# Mutating a nanobody against ribosomal protein bL21

The starting design is a nanobody that meets its target, large ribosomal subunit protein bL21 from a Planctomycetota bacterium, with all three CDR loops and part of its framework. All structures and effects on binding here are a model's presumably reasonable guesses, not measurements.

Target sequence: MYAVIQDRNRQYKATAGERLTLDRAEHEVGATFEMPVLLVSDGATVKVGAPFVAGAKAVCKVVSHTRGDKITVGKFKRRKHMTNRRKGFRAELTVIEVVSINA

Starting nanobody: AVQLQASGGGFVQPGGSLRLSCAASGFTGRITLMGWFRQAPGKEREFVSAILTELDDIYYADSVKGRFTISRDNSKNTVYLQMNSLRAEDTATYYCAAQALTYTGRYGYTLEMYWGQGTQVTVSS

Co-folded model of the target and the binder:
């Protein structure tokens, strides 16, 4: 059984016991919170919400807050003199564990 | 304003085919789902089929699997439902639905459902 959840501008497939990496969330590490469910599937049947499945929730727990890998911004015309001109970006992220899907 | 224009309904004999289409316009947010629901007289509106556009997943109600096929055009603003091997129990008003994410308040985003006016499908001898 899995659910599709909406977090801000993204959709995720969620199964109990799996971890998801979200955009940085405001919850503290160790906090539990609920996310509304758009769709629940057991592989054979599907329940689709409009937009949310009534009475269905995904219970999640914050595992950690982290930052993504440092990325290089430099997709230039090639190997000009771009040697020391690199921008480091690291996305702010939150890792959660899907504790349960109550459908 | 937001509009979902559904067409393609009609009368057909059992075993026949129909193709529904639904054109979306006026959306300011990002469409995250397009699909079809139906409602027969005296029954609740039920899910038929949908495409989740970000995940690129397609879903069907069990009652229509193998007979109905959902698709969309390259613009992603029109969705189609090919209905084959139609049965009397498929008689219903078919509603196009869209789910869209718009920028607002509390989280900066709100998820809303939009519905078309419906098109009648009647399967009868």
């Amino acid at each position: 059984m899995y659910a599709v959840i909406q977090d801000r501008n993204r959709q995720y497939k969620a199964t109990a016991g799996e971890r998801l990496t979200l955009d940085r969330a405001e919850h503290e590490v160790g906090a539990t919170f609920e996310m509304p469910v758009l769709l629940v599937s057991d592989g054979a049947t599907v329940k689709v919400g409009a937009p949310f499945v009534a009475g269905a929730k995904a219970v999640c727990k914050v595992v950690s807050h982290t930052r993504g890998d440092k990325i290089t911004v430099g997709k230039f015309k090639r190997r000009k003199h771009m040697t020391n001109r690199r921008k480091g970006f690291r996305a702010e992220l939150t890792v959660i564990e899907v504790v349960s899907i109550n459908a | 304003a937001v509009q979902l224009q559904a067409s393609g309904g009609g009368f057909v004999q059992p075993g026949g085919s129909l193709r529904l289409s639904c054109a979306a316009s006026g959306f300011t947010g990002r469409i995250t789902l397009m699909g079809w629901f139906r409602q027969a007289p005296g029954k609740e509106r039920e899910f038929v089929s949908a495409i989740l556009t970000e995940l690129d997943d397609i879903y069907y109600a069990d009652s229509v699997k193998g007979r109905f096929t959902i698709s969309r055009d390259n613009s992603k603003n029109t969705v189609y439902l090919q209905m084959n091997s139609l049965r009397a129990e498929d008689t219903a008003t078919y509603y196009c639905a869209a789910q869209a994410l718009t920028y607002t308040g509390r989280y900066g985003y709100t998820l809303e459902m939009y519905w078309g006016q419906g098109t009648q499908v009647t399967v009868s001898s």

Numbering is sequential along each chain, and residues belong to the nanobody unless assigned to the target. In CDR2, Leu52, Leu55 and Tyr59 cover strands bearing target Tyr2, Val4 and Leu39, while Asp57 forms a salt bridge with target Lys13. Framework Phe47 rests on target Val46 and Val48, and CDR3 Leu111 sits among target Gln6, Leu38, Pro51 and Phe52.

Each step is compared with the running best, initially this design.

## Step 1: p.Arg30Tyr/p.Leu33Ile/p.Leu55Asp/p.Tyr59Met

What happens when CDR1 and CDR2 change together?

Result: A large predicted loss, with no reliable pose. The mutations put a charge beside target Val4 and remove side chains that hydrogen-bond to target Asn9 and Tyr2, but none can be blamed individually.

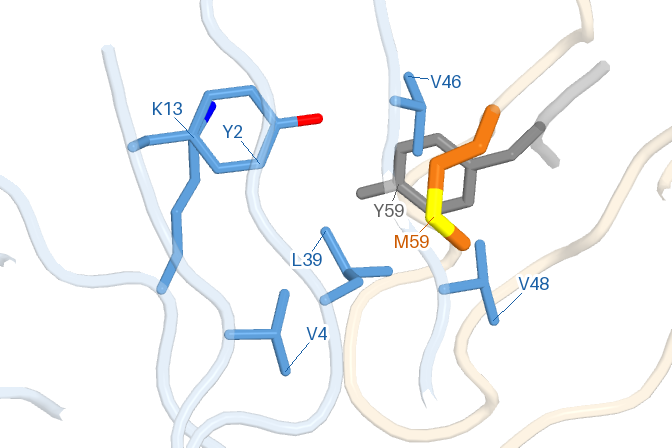
Here p.Tyr59Met appears near target Tyr2 and Leu39, with the old side chain gray, the new orange and target residues blue. Here and below, any dashes link polar atoms that lie close in one sampled model; the discussion ignores those that don't recur across predictions.

## Step 2: p.Leu55Glu

Does an acid suit this CDR2 position?

Result: The variant is predicted to bind far worse and cannot be placed with confidence. Leu55 lies against target Val4 and Gln11, where burying a carboxylate is probably costly.

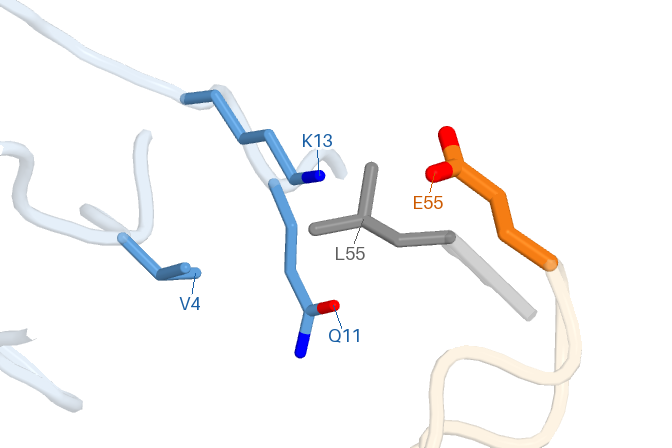
The p.Leu55Glu variant is laid onto the earlier pose, near target Val4, Gln11 and Lys13.

## Step 3: p.Glu54Gln/p.Asp57Pro/p.Tyr59Arg/p.Leu101Val

What if CDR2 becomes more positive and a CDR3 leucine shrinks?

Result: This is predicted to impair binding severely, leaving no trustworthy pose. Losing the salt bridge to target Lys13 while adding arginine nearby may contribute, as may proline's backbone constraint.

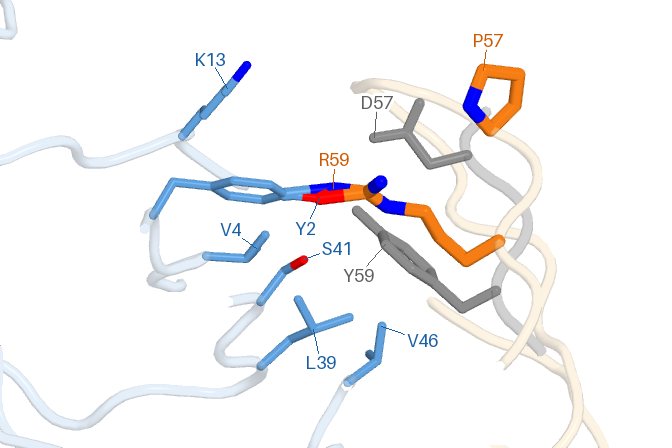
Mutations p.Tyr59Arg/p.Asp57Pro are shown with target Tyr2, Lys13 and Leu39.

## Step 4: p.Leu55Val

How does a smaller hydrophobic residue fare in CDR2?

Result: Predicted binding is about the same, so leucine stays. Valine keeps the contacts with target Val4 and Gln11 and adds Tyr12 and Lys13. Given the glutamate result, nonpolar character seems more important here than exact size.

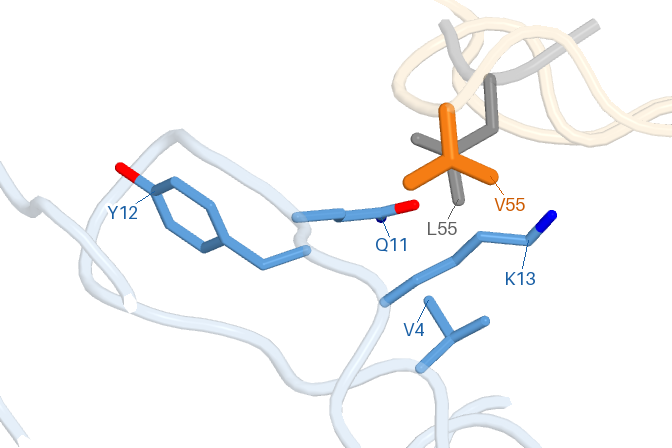
Target Val4, Gln11, Tyr12 and Lys13 appear with p.Leu55Val.

## Step 5: p.Thr32His

What does a ring do at this CDR1 position?

Result: It makes a poorer predicted binder. Threonine only grazes target Gln11, whereas histidine presses against target Gln11 and Leu38. Despite other new contacts, Leu55, Tyr109 and Leu111 lose their packing against target Gln11, Arg8 and Gln6 respectively, suggesting that the ring displaces neighboring loops.

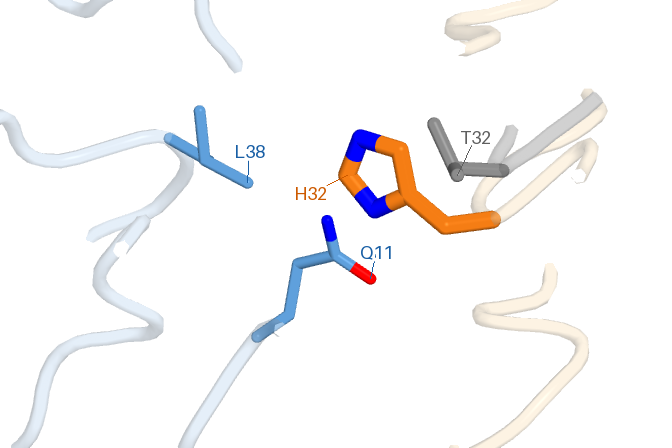
Mutation p.Thr32His is drawn with target Gln11 and Leu38.

## Step 6: p.Glu54Tyr/p.Tyr109Asn/p.Leu111Phe/p.Met113Trp

What comes of redistributing aromatics across CDR2 and CDR3?

Result: Binding is predicted to diminish sharply, and the pose becomes uncertain. Leu111 and Met113 both lie against target Pro51, where bigger rings may not fit. The Tyr109 ring beside target Arg8 and Asn9 also goes, so the cause remains open.

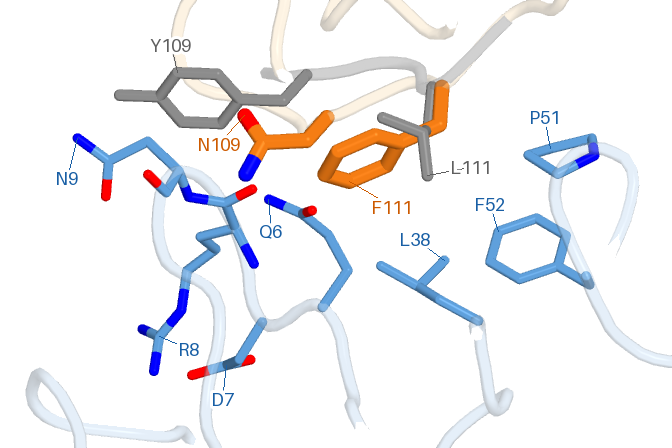
Mutations p.Leu111Phe/p.Tyr109Asn are overlaid on the earlier pose, near target Arg8, Asn9 and Pro51.

## Step 7: p.Tyr59Leu

How does leucine compare with this CDR2 tyrosine?

Result: It is predicted to improve binding and joins the running best. The hydrogen bond to target Tyr2 goes, but leucine covers target Tyr2, Leu39 and now Val46. Phe37 reaches target Val48 and Leu55 reaches target Tyr12, while some other contacts lapse. The smaller side chain may seat the nanobody better on these hydrophobic strands.

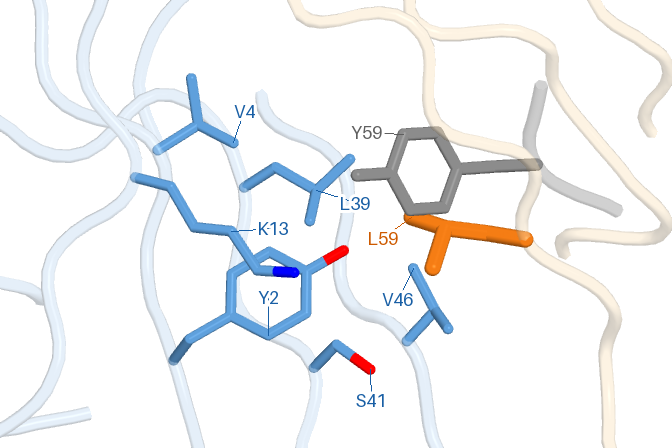
Target Tyr2, Leu39 and Val46 are shown around p.Tyr59Leu.

## Step 8: p.Gln99Arg

Does a longer, charged CDR3 side chain matter?

Result: Predicted binding hardly changes, and glutamine stays. Arginine trades a hydrogen bond to target Gln11 for bonds to the target backbone at Leu38, Gly49 and Pro51. The cost of desolvating its charge may cancel any benefit.

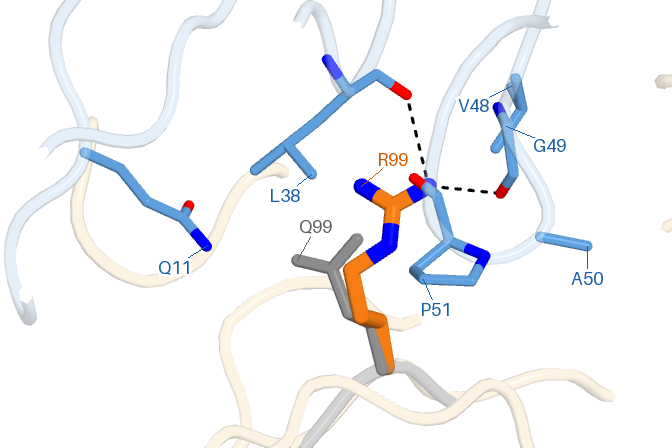
Mutation p.Gln99Arg appears beside target Leu38, Gly49 and Pro51.

## Step 9: p.Thr53Val/p.Asp57Glu/p.Leu59Tyr/p.Tyr103Phe

What if Tyr59 returns alongside three conservative mutations?

Result: The combination is predicted to bind worse. Glu57 keeps the salt bridge, but CDR3 position 103 lets go of target Asn9, and the contacts gained in step 7 with target Tyr12, Val46 and Val48 disappear. This step cannot separate those effects.

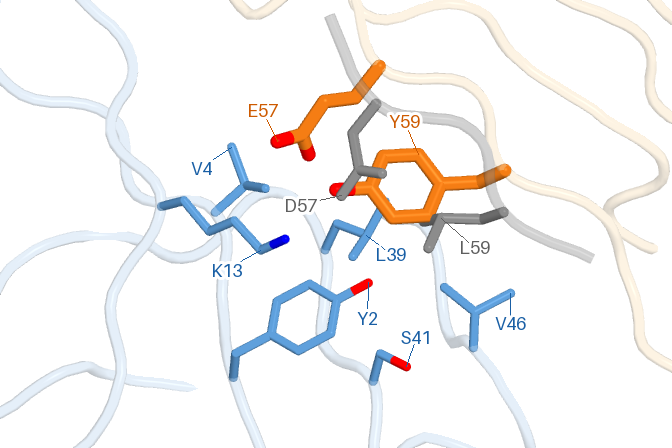
Mutations p.Leu59Tyr/p.Asp57Glu are drawn with target Tyr2, Lys13 and Val46.

## Step 10: p.Leu33Asp

What does charge do at a lightly engaged CDR1 position?

Result: It brings a large predicted loss and no dependable pose. Leu33 only brushes target Leu39 and Val48, but aspartate may be poorly solvated in that nonpolar setting or may unsettle the loop.

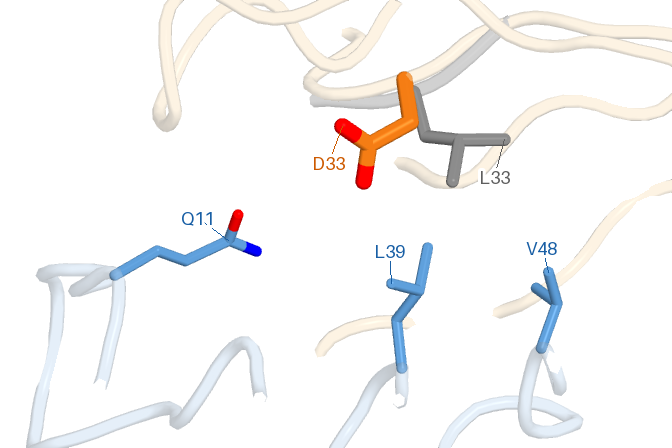
The p.Leu33Asp variant is laid onto the earlier pose, near target Leu39 and Val48.

## Step 11: p.Asp57Glu

Does the length of this CDR2 acid matter?

Result: Predicted binding stays level, and aspartate remains. Glutamate loses the hydrogen bond to target Tyr2 but still pairs with target Lys13, so either length seems to serve.

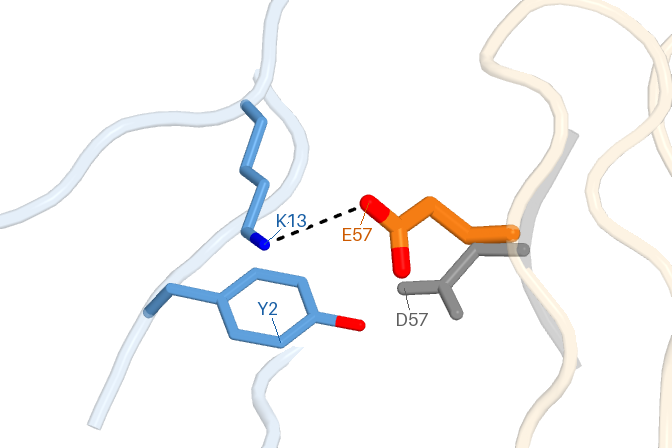
Target Tyr2 and Lys13 accompany p.Asp57Glu.

## Step 12: p.Leu101Val

What follows from shortening this CDR3 residue alone?

Result: A predicted gain, carried into the running best. Leucine lies against target Asn9, while valine merely skims target Gln6. Gln99 and Tyr103 gain hydrogen bonds to the target backbone at Gly49 and Asn9 as other bonds break. The loop may settle more comfortably, though the contacts offer no clear explanation.

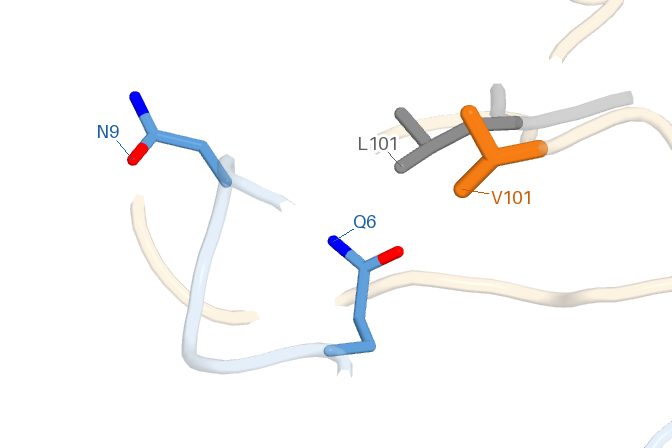
Mutation p.Leu101Val is shown with target Gln6 and Asn9.

## Step 13: p.Tyr103Leu

What happens when this CDR3 tyrosine becomes aliphatic?

Result: The variant is predicted to bind about as well and is not adopted. Leucine still touches target Asn9 but lacks tyrosine's hydrogen bonds to target Gln6 and Asn9. New bonds from Arg30, Thr32 and Glu54 may compensate.

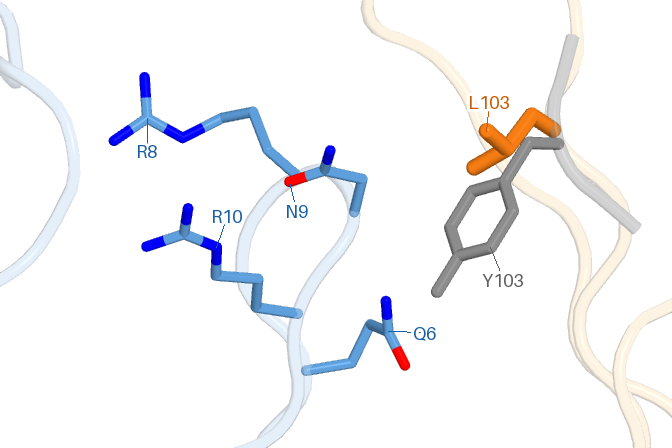
Target Gln6, Arg8 and Asn9 appear around p.Tyr103Leu.

## Step 14: p.Leu52Ile/p.Gln99Ile/p.Tyr107Arg/p.Tyr109Asp

How do two isoleucines and two new CDR3 charges fare?

Result: They make a far poorer predicted binder. Both isoleucines find packing partners, but position 99 loses its hydrogen bond to target Gly49, and position 109 leaves target Gln6. CDR2 also sheds contacts, and no single cause is isolated.

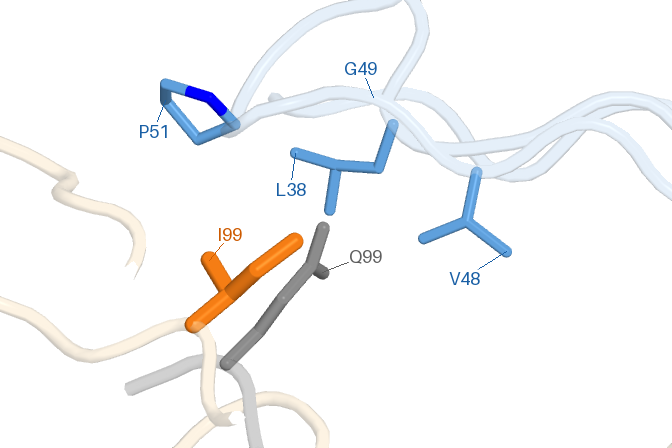
Mutation p.Gln99Ile is drawn with target Leu38, Gly49 and Pro51.

## Step 15: p.Leu59Tyr

What does restoring Tyr59 do by itself?

Result: It is predicted to impair binding, despite recovering the hydrogen bond to target Tyr2. As in step 9, Phe37 leaves target Val48 and Leu55 leaves target Tyr12, supporting the idea that leucine permits better seating.

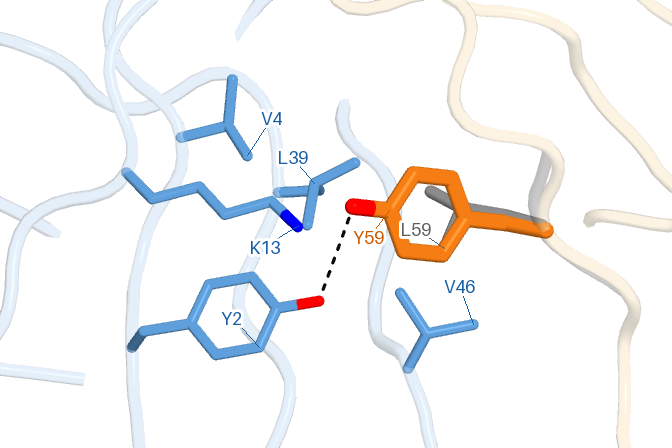
Mutation p.Leu59Tyr appears near target Tyr2 and Leu39, with the old binder laid onto the new pose.

## Step 16: p.Tyr103Asn

How does a small polar residue do at this CDR3 position?

Result: Predicted binding is essentially unchanged, so tyrosine stays. Asparagine scarcely reaches target Arg8 and Asn9, while Arg30 and Glu54 gain bonds to the target backbone. Tyrosine's hydrogen bonds again look replaceable.

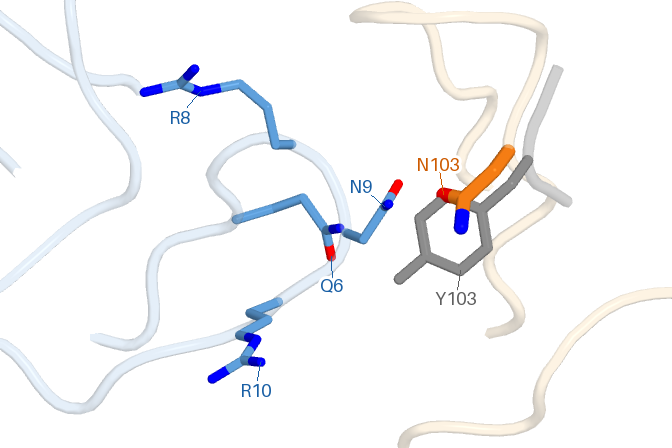
Target Gln6, Arg8 and Asn9 are drawn with p.Tyr103Asn.

## Step 17: p.Thr32Val/p.Asp57Glu/p.Tyr103Leu/p.Met113Ser

What happens when all three loops change?

Result: The set is predicted to boost binding and becomes the running best. Val32 meets target Gln6 and hydrogen-bonds through its backbone to target Gln11. Leu103 lies along target Arg8 and Asn9, Glu57 keeps the salt bridge, and Ser113 stays on target Ala50. The mutations at 57 and 103 are neutral in their earlier solo steps, hinting at position 32, position 113 or a combined effect.

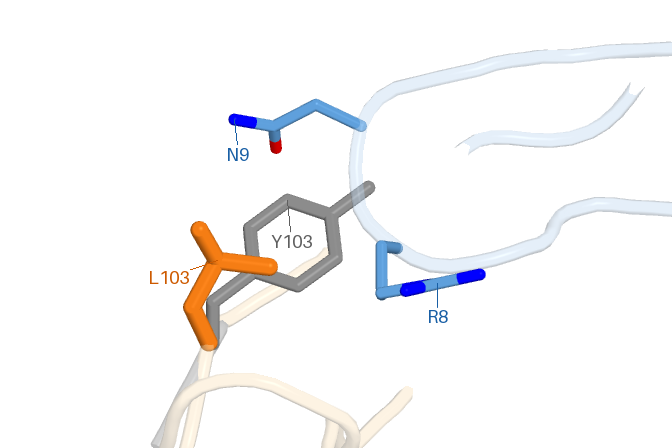
Mutation p.Tyr103Leu appears near target Arg8 and Asn9, with the old binder laid onto the new pose.

## What does this target want from a binder?

The best design carries p.Thr32Val/p.Asp57Glu/p.Tyr59Leu/p.Leu101Val/p.Tyr103Leu/p.Met113Ser. It is predicted to bind far better than the start, with a confidently modelled interface.

Final nanobody: AVQLQASGGGFVQPGGSLRLSCAASGFTGRIVLMGWFRQAPGKEREFVSAILTELDEILYADSVKGRFTISRDNSKNTVYLQMNSLRAEDTATYYCAAQAVTLTGRYGYTLESYWGQGTQVTVSS

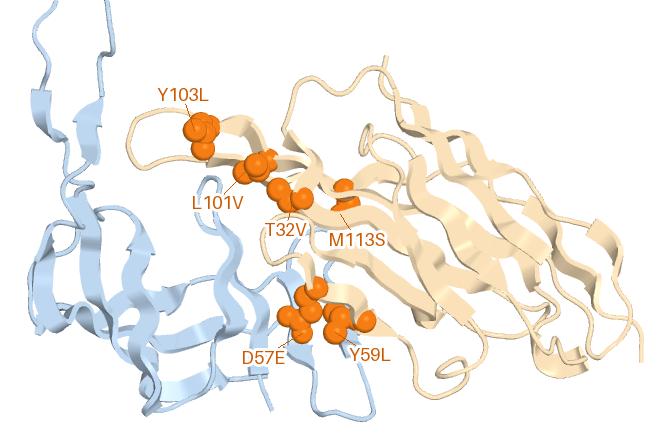
The whole final complex shows the target in pale blue, the binder in pale orange and side chains that differ from the start as orange spheres.

The predictions favor hydrophobic cover for the target's strands: Leu52 and leucine or valine at 55 over target Val4, leucine rather than tyrosine at 59 against target Leu39, and framework Phe37 and Phe47 on target Val48. Either acid at 57 pairs with target Lys13.

In CDR3, the favored design keeps Gln99 bonded to the target backbone, Leu111 against target Leu38, Pro51 and Phe52, and Tyr109 along target Gln6 to Arg8. Arg106 also pairs with target Glu92, and Tyr107 covers target Arg24 to Glu26, though neither is tested alone. Valine is preferred to leucine at 101, while 103 tolerates variety.

The predictions argue against acids at 33 and 55, against histidine at 32, and against judging a mutation by its added hydrogen bonds without checking how the rest of the interface shifts.